User: The target is a TonB C-terminal domain-containing protein from Holophagaceae.

Target sequence: MVGGTGKVMDFDFSQIKVKYQPPAPPYPPLAKIAKIQGTVVVEIVVGPDGVPTSAVAKEGPPQLRPTAEAYAMHWRFEPALVNGTPQYARFKLTMPFRLR

Starting nanobody, numbered sequentially along the chain: QVQLVESGGGVVQPGRSLRLSCAASGSISSIHSMGWYRQAPGKQRELVASIEVGSGSTNYADSVKGRFTISRDNSKNTMYLQMNSLKPEDTAVYYCYALAFSDDGPVLVPTDKYWGQGTQVTVSS

Predicted structure:
């Protein structure tokens, strides 16, 4: 079911309700060996059905970005509503990667 | 665990100002962002303003832009909402909230939500 005008609306992450958060991925092996840590900020676009249509890293170490983007694409969200109507939603998801 | 305590609500006349405070304690190093929601009787809770701890980036609801200012004092772990030019439509219970990073796994995400108890703001002549 597709709602709204097709326009992508911007949301603060606090306004987004997560439906399913998959388990964290394993640390990227080459980044782990190189001791690369950092925070990846991924810009996600979610359709009116709550399914991500894109995930693009805007910040963070290049070695961590593909893992963060792929992880974000597996999340599921409740539809973002404007006046009760589901919209395409754009928001940022901040993901620190830490070696412990 | 993050604990949030609001203060500063009250009854004021239209056109006046109030400043809300929200003190954070507990696992405060895990906080990604803080903000204010409000809920008027019979209405859904709505985002008023938010501030990201690291960048200082802010976001405001259209209805409060130019009148309300969110800020944070890192040294006291306290967030403020300066509410100027108050209108009767601003009457609501105001809730402090925080988004915090989870404390498990090698990849953290800011999905832990914490809420204060709320403070009443009433704007009436």
């Amino acid at each position: 079911m597709v709602g709204g005008t097709g326009k992508v609306m911007d949301f603060d992450f606090s306004q987004i309700k997560v439906k399913y958060q998959p388990p964290a991925p394993p640390y990227p092996p080459l980044a782990k060996i190189a001791k690369i840590q950092g925070t990846v900020v991924v810009e996600i676009v979610v359709g009116p059905d709550g399914v991500p249509t894109s995930a693009v890293a805007k910040e963070g170490p290049p070695q961590l970005r593909p893992t963060a983007e792929a992880y974000a694409m597996h999340w599921r969200f409740e539809p973002a509503l404007v006046n009760g109507t589901p919209q395409y939603a754009r928001f940022k998801l901040t993901m620190p990667f830490r070696l412990r | 665990q993050v604990q949030l305590v609001e203060s500063g609500g009250g009854v004021v006349q239209p056109g006046r100002s109030l400043r809300l405070s929200c003190a954070a304690s507990g696992s405060i190093s895990s906080i990604h962002s803080m903000g204010w929601y409000r809920q008027a009787p019979g209405k859904q809770r709505e985002l008023v303003a938010s501030i990201e701890v690291g960048s200082g980036s802010t976001n405001y609801a259209d209805s409060v832009k130019g009148r309300f200012t969110i800020s944070r004092d890192n040294s006291k772990n306290t967030m403020y909402l300066q509410m100027n030019s108050l209108k009767p439509e601003d009457t609501a219970v105001y809730y402090c909230y925080a988004l915090a990073f989870s404390d498990d796994g090698p990849v953290l995400v800011p999905t832990d939500k914490y809420w204060g108890q709320g403070t009443q703001v009433t704007v009436s002549s």

Advisor: All structures and binding outcomes here are computed predictions, not measurements.

User: The first step is Pro110Phe in the nanobody's CDR3, where the proline rests against the target's Phe13 and Leu93. What happens?

Advisor: Predicted binding is sharply reduced, and no reliable complex emerges. Phenylalanine may be too bulky here, and it gives up proline's restraint on the backbone.

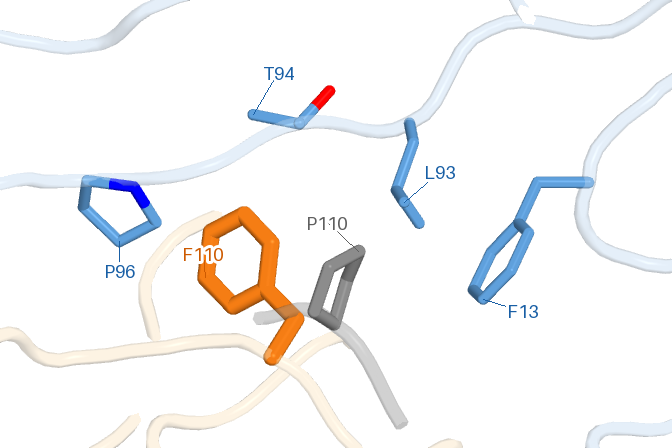
Pro110Phe near the target's Phe13 and Leu93, with the old side chain gray, the new one orange and target residues blue. These views use one predicted model apiece and draw its polar contacts as dashes; the text goes by what most predictions agree on, which may be fewer bonds.

User: What about Thr111Ser in CDR3? The threonine touches the target's Phe13 and Trp75.

Advisor: It underperforms badly in silico, with no dependable binding mode. Serine lacks threonine's methyl group, which probably supplies useful nonpolar contact with those aromatic rings.

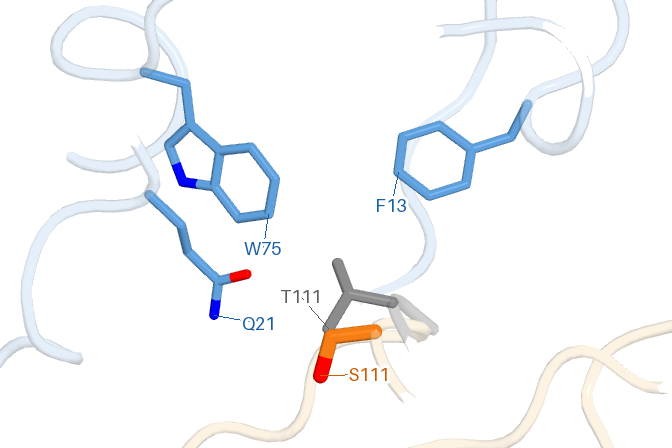
Thr111Ser with the target's Phe13, Gln21 and Trp75.

User: CDR3's Leu108 lies against the target's Pro96 and Arg98 and makes a backbone hydrogen bond to Pro96. How does Leu108Glu fare?

Advisor: Predicted binding is greatly reduced, and the nanobody's placement becomes uncertain. Glutamate could in principle pair with arginine, but leucine's hydrophobic bulk seems to matter more.

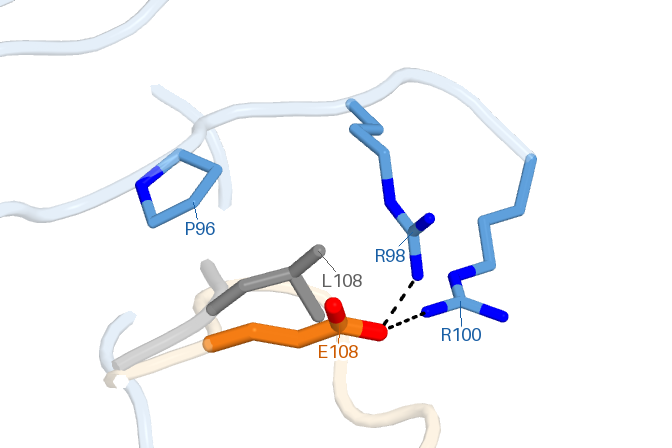
Leu108Glu beside the target's Pro96, Arg98 and Arg100.

User: And Leu108Pro, replacing the same leucine on the target's Pro96 and Arg98?

Advisor: This underperforms by a wide margin in silico and yields no trustworthy complex. Proline has no amide hydrogen to donate, so it likely disrupts the backbone pairing, besides offering less side chain to pack.

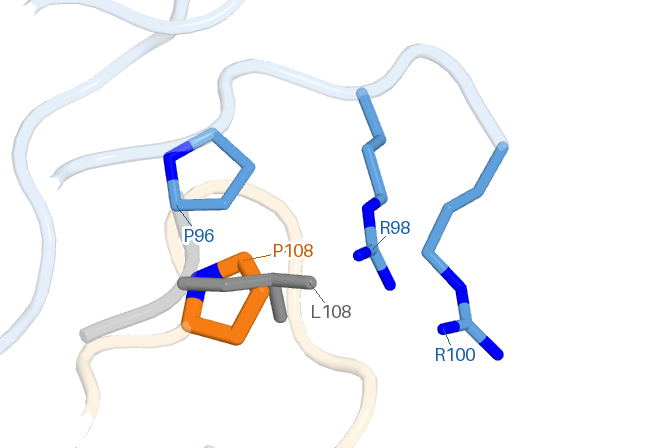
Leu108Pro beside the target's Pro96, Arg98 and Arg100.

User: Gly105 in CDR3 only grazes the target's Arg98. What does Gly105Tyr do?

Advisor: Predicted binding is much reduced, with no clear docking arrangement. So faint a contact doesn't explain this; perhaps the loop needs glycine's freedom to turn.

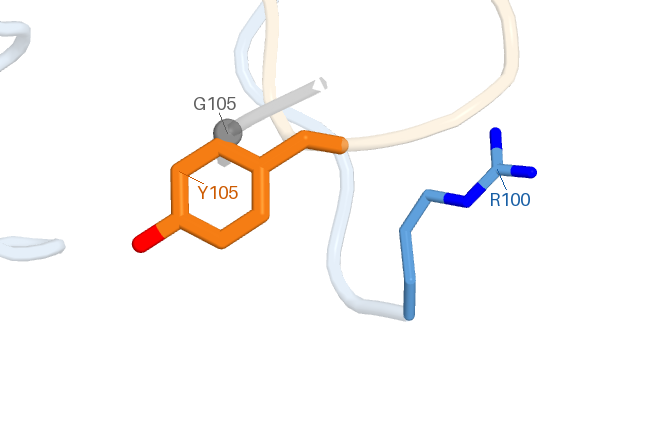
Gly105Tyr near the target's Arg100.

User: Next is Thr111Leu, at the threonine touching the target's Phe13 and Trp75.

Advisor: It outperforms the starting design in silico and becomes the reference. Leucine keeps both aromatic contacts and also reaches the target's Gln21, while the nanobody's Tyr37 gains packing against the target's Ser14. A larger aliphatic side chain probably fills this spot more fully, consistent with the smaller serine's poor showing.

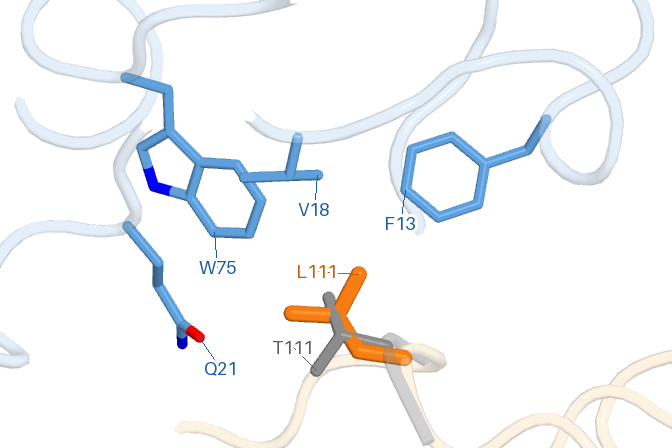
Thr111Leu among the target's Phe13, Val18, Gln21 and Trp75.

User: With Leu111 carried forward, what about Lys113Tyr? This CDR3 lysine hydrogen-bonds to the backbone of the target's Ser14.

Advisor: Predicted binding is heavily reduced against the reference, and no convincing complex forms. A rigid ring probably cannot reproduce the way lysine's flexible chain brings a charged donor to the backbone.

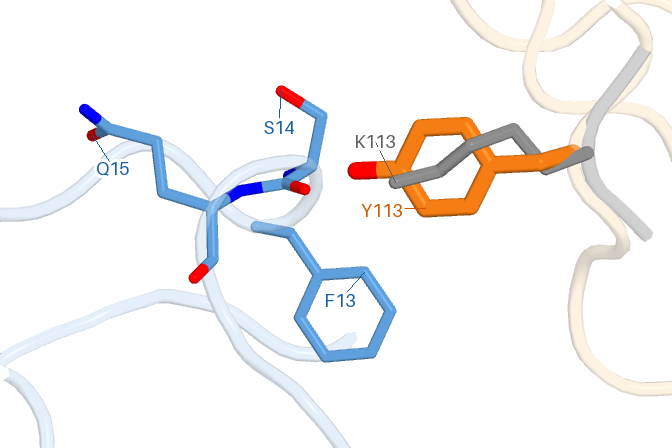
Lys113Tyr overlaid on the reference pose, with the target's Phe13, Ser14 and Gln15.

User: In the reference, CDR3's Val107 nestles against the target's Tyr71, Met95 and Phe97. How does Val107Thr compare?

Advisor: It underperforms severely in silico, leaving the binding mode unresolved. Threonine has nearly valine's shape, so the likely cost is putting a hydroxyl into a largely hydrophobic pocket.

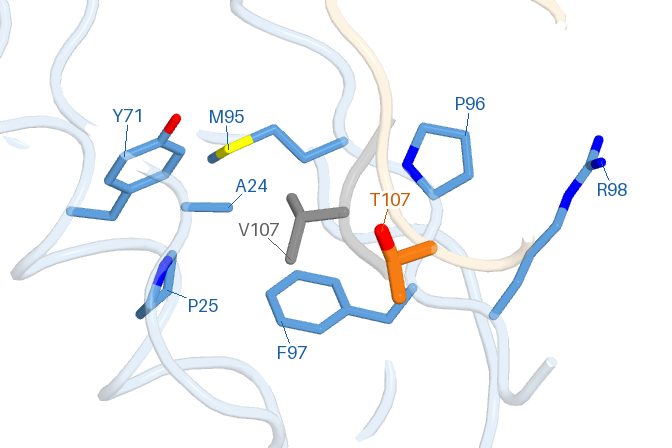
Val107Thr overlaid on the reference pose, with target residues including Pro25, Tyr71, Met95 and Phe97.

User: What about Tyr97Arg, at the base of CDR3? The tyrosine both touches and hydrogen-bonds to the target's Ser14.

Advisor: The substitution leaves predicted binding far reduced, without a credible pose. Arginine can donate hydrogen bonds, but it probably cannot replace the firm aromatic surface against the serine.

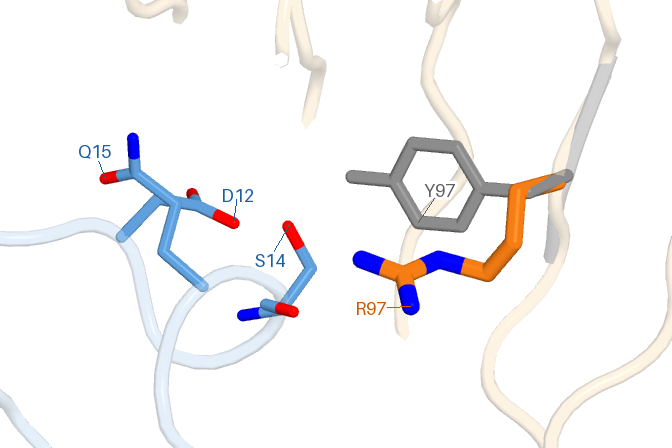
Tyr97Arg overlaid on the reference pose, with the target's Asp12, Ser14 and Gln15.

User: Pro106 in CDR3 sits against the target's Tyr27 and shares a backbone hydrogen bond with its Arg98. What comes of Pro106Gln?

Advisor: In silico it underperforms markedly, and its position on the target is unclear. Proline's ring likely both fits against the tyrosine and holds the backbone ready to pair, which flexible glutamine would do less well.

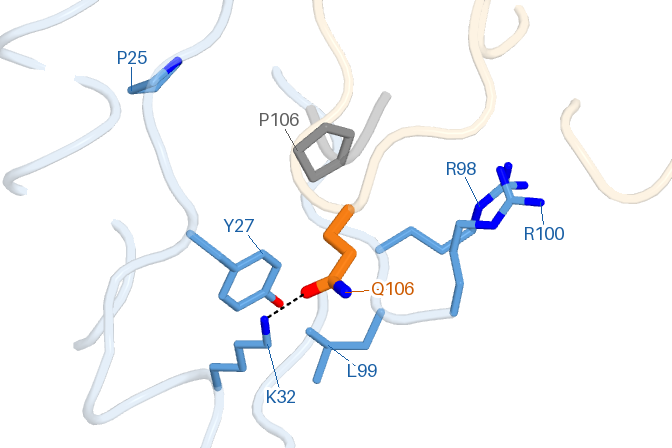
Pro106Gln with target residues including Pro25, Tyr27 and Arg98.

User: Over in CDR2, Asn59 just brushes the target's Asp12. What does Asn59His do?

Advisor: Predicted binding is improved, and this design becomes the reference, carrying His59 and Leu111. The histidine packs against the target's Phe11 and Asp12. Its ring probably offers a broader surface than asparagine's amide, turning a marginal contact into a useful one.

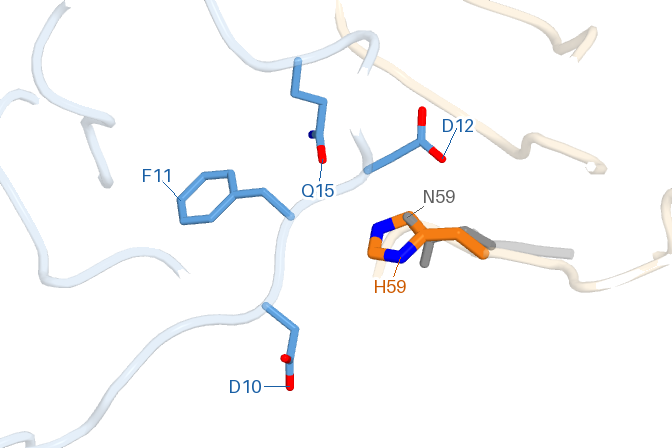
Asn59His beside the target's Asp10, Phe11, Asp12 and Gln15.

User: On that reference, how does Pro110Thr fare? The proline still contacts the target's Phe13 and Leu93.

Advisor: It strongly underperforms in silico, with no settled pose. Since both a large aromatic and a small polar residue do poorly, proline's compact, rigid ring seems to be what this position needs.

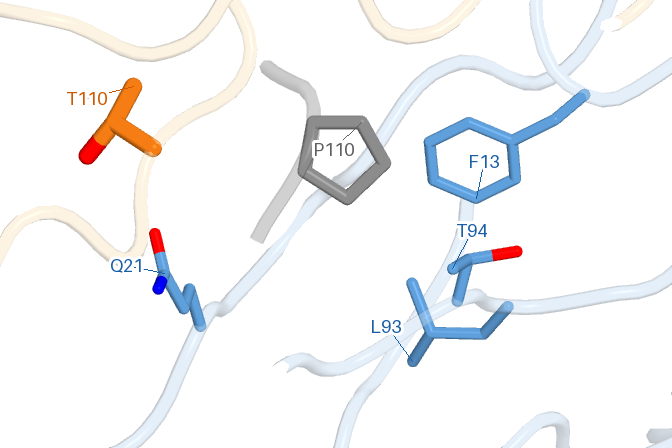
Pro110Thr overlaid on the reference pose, with the target's Phe13, Gln21, Leu93 and Thr94.

User: And Leu108Ala? The leucine retains its backbone bond to the target's Pro96 and its packing on Pro96 and Arg98.

Advisor: Predicted binding is substantially reduced. Alanine keeps the bond and the Pro96 contact but no longer reaches Arg98. The nanobody's Val107 also loses touch with the target's Pro25, and its Pro110 with the target's Leu93. Backbone pairing alone thus appears insufficient: leucine's side chain probably helps seat the whole loop, which also fits the glutamate and proline results.

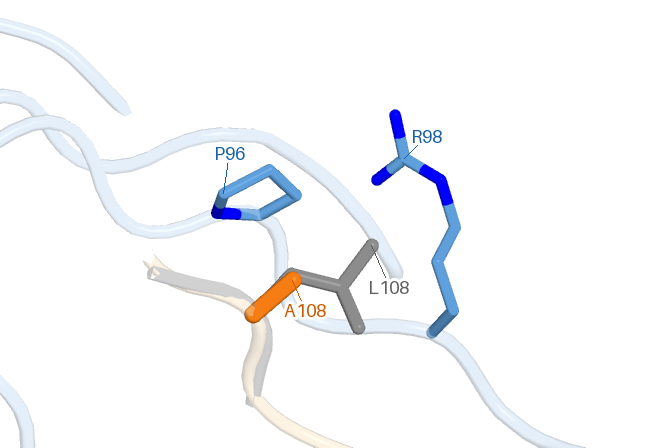
Leu108Ala against the target's Pro96 and Arg98.

User: CDR3's Asp103 forms a salt bridge with the target's Arg100. What happens with Asp103Trp?

Advisor: The variant underperforms the reference considerably in silico and cannot be placed with confidence. Tryptophan cannot form that salt bridge, and its bulk may also disturb the loop.

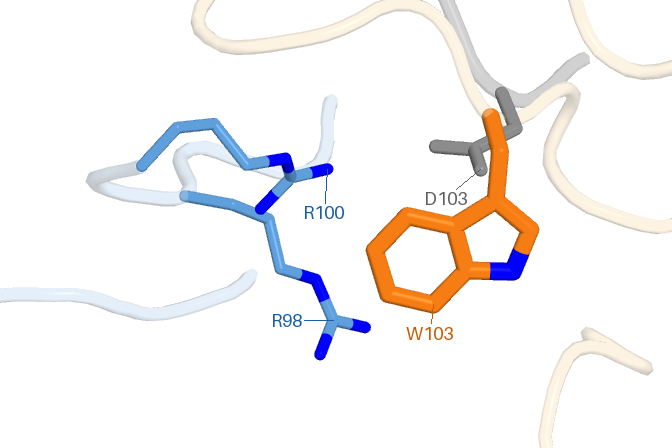
Asp103Trp near the target's Arg98 and Arg100.

User: What about Leu111Tyr, where the leucine lies against the target's Phe13 and Trp75?

Advisor: Predicted binding is steeply reduced, with no reliable arrangement of the two chains. Tyrosine is probably too long and rigid for the space. Taken with serine, threonine and leucine, this suggests a site that rewards nonpolar bulk only up to a point.

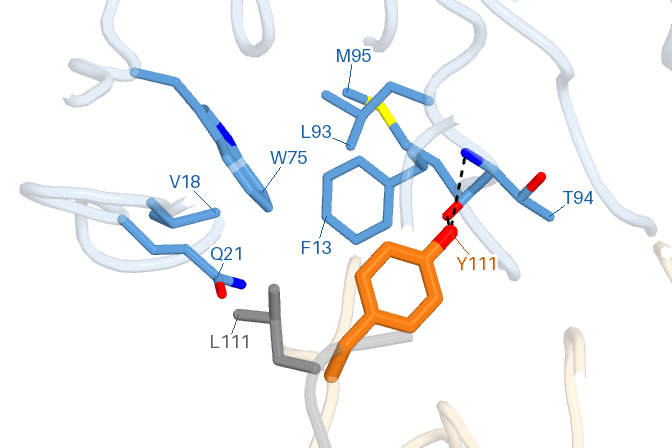
Leu111Tyr among target residues including Phe13, Val18, Gln21 and Trp75.

User: Val109 in CDR3 leans on the target's Trp75. How does Val109Ser do?

Advisor: It underperforms by a long way in silico, giving no well-defined complex. Small, polar serine likely loses the hydrophobic contact with tryptophan, and it favors an extended backbone less than valine does.

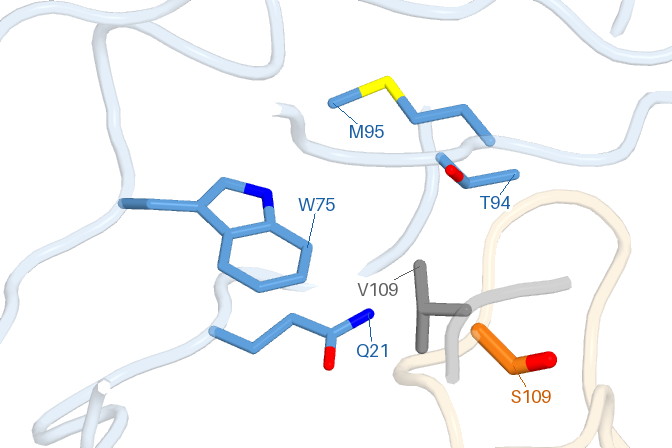
Val109Ser with the target's Gln21, Trp75, Thr94 and Met95.

User: Which design is best overall?

Advisor: The one combining Thr111Leu and Asn59His. Its predicted binding is greatly improved over the start, though the modelled interface is only moderately confident.

Its sequence: QVQLVESGGGVVQPGRSLRLSCAASGSISSIHSMGWYRQAPGKQRELVASIEVGSGSTHYADSVKGRFTISRDNSKNTMYLQMNSLKPEDTAVYYCYALAFSDDGPVLVPLDKYWGQGTQVTVSS

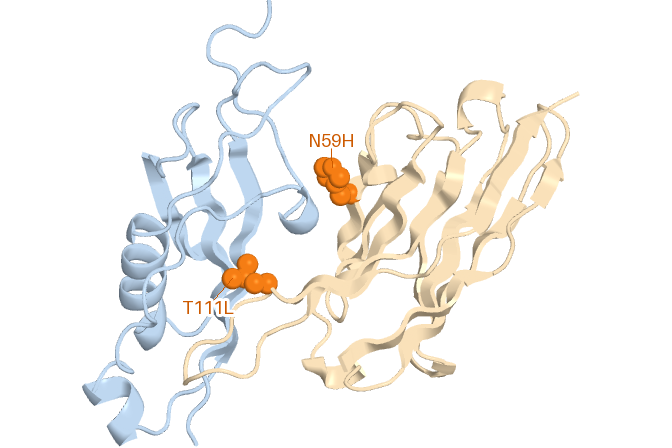
The whole final complex, with the target pale blue, the nanobody pale orange and the side chains that differ from the start as orange spheres.

User: What does this target want from a binder?

Advisor: The predictions favor a CDR3 that pairs its backbone with the target's Pro96 and Arg98 and presents closely fitted nonpolar side chains. That means rigid prolines at binder positions 106 and 110, against the target's Tyr27 and its Phe13 and Leu93 respectively. Valines suit 107, by the target's Met95 and Phe97, and 109, by its Trp75. Leucines suit 108, over the target's Pro96 and Arg98, and 111, against its Phe13 and Trp75.

Around that core, they favor the binder's acidic Asp103 opposite the target's Arg100, a glycine at 105, and His59's ring against the target's Phe11 and Asp12. The binder's Tyr97 and Lys113 are best kept too, probably for their contacts with the target's Ser14. The binder's His32, Tyr37, Leu47, Ser50, Glu52, Leu99 and Phe101 also make modelled contacts, but no step tests them.

The predictions argue against making the hydrophobic stretch more polar, trimming its side chains, interrupting its backbone pairing, or putting large aromatics at binder positions 103, 105, 110, 111 or 113.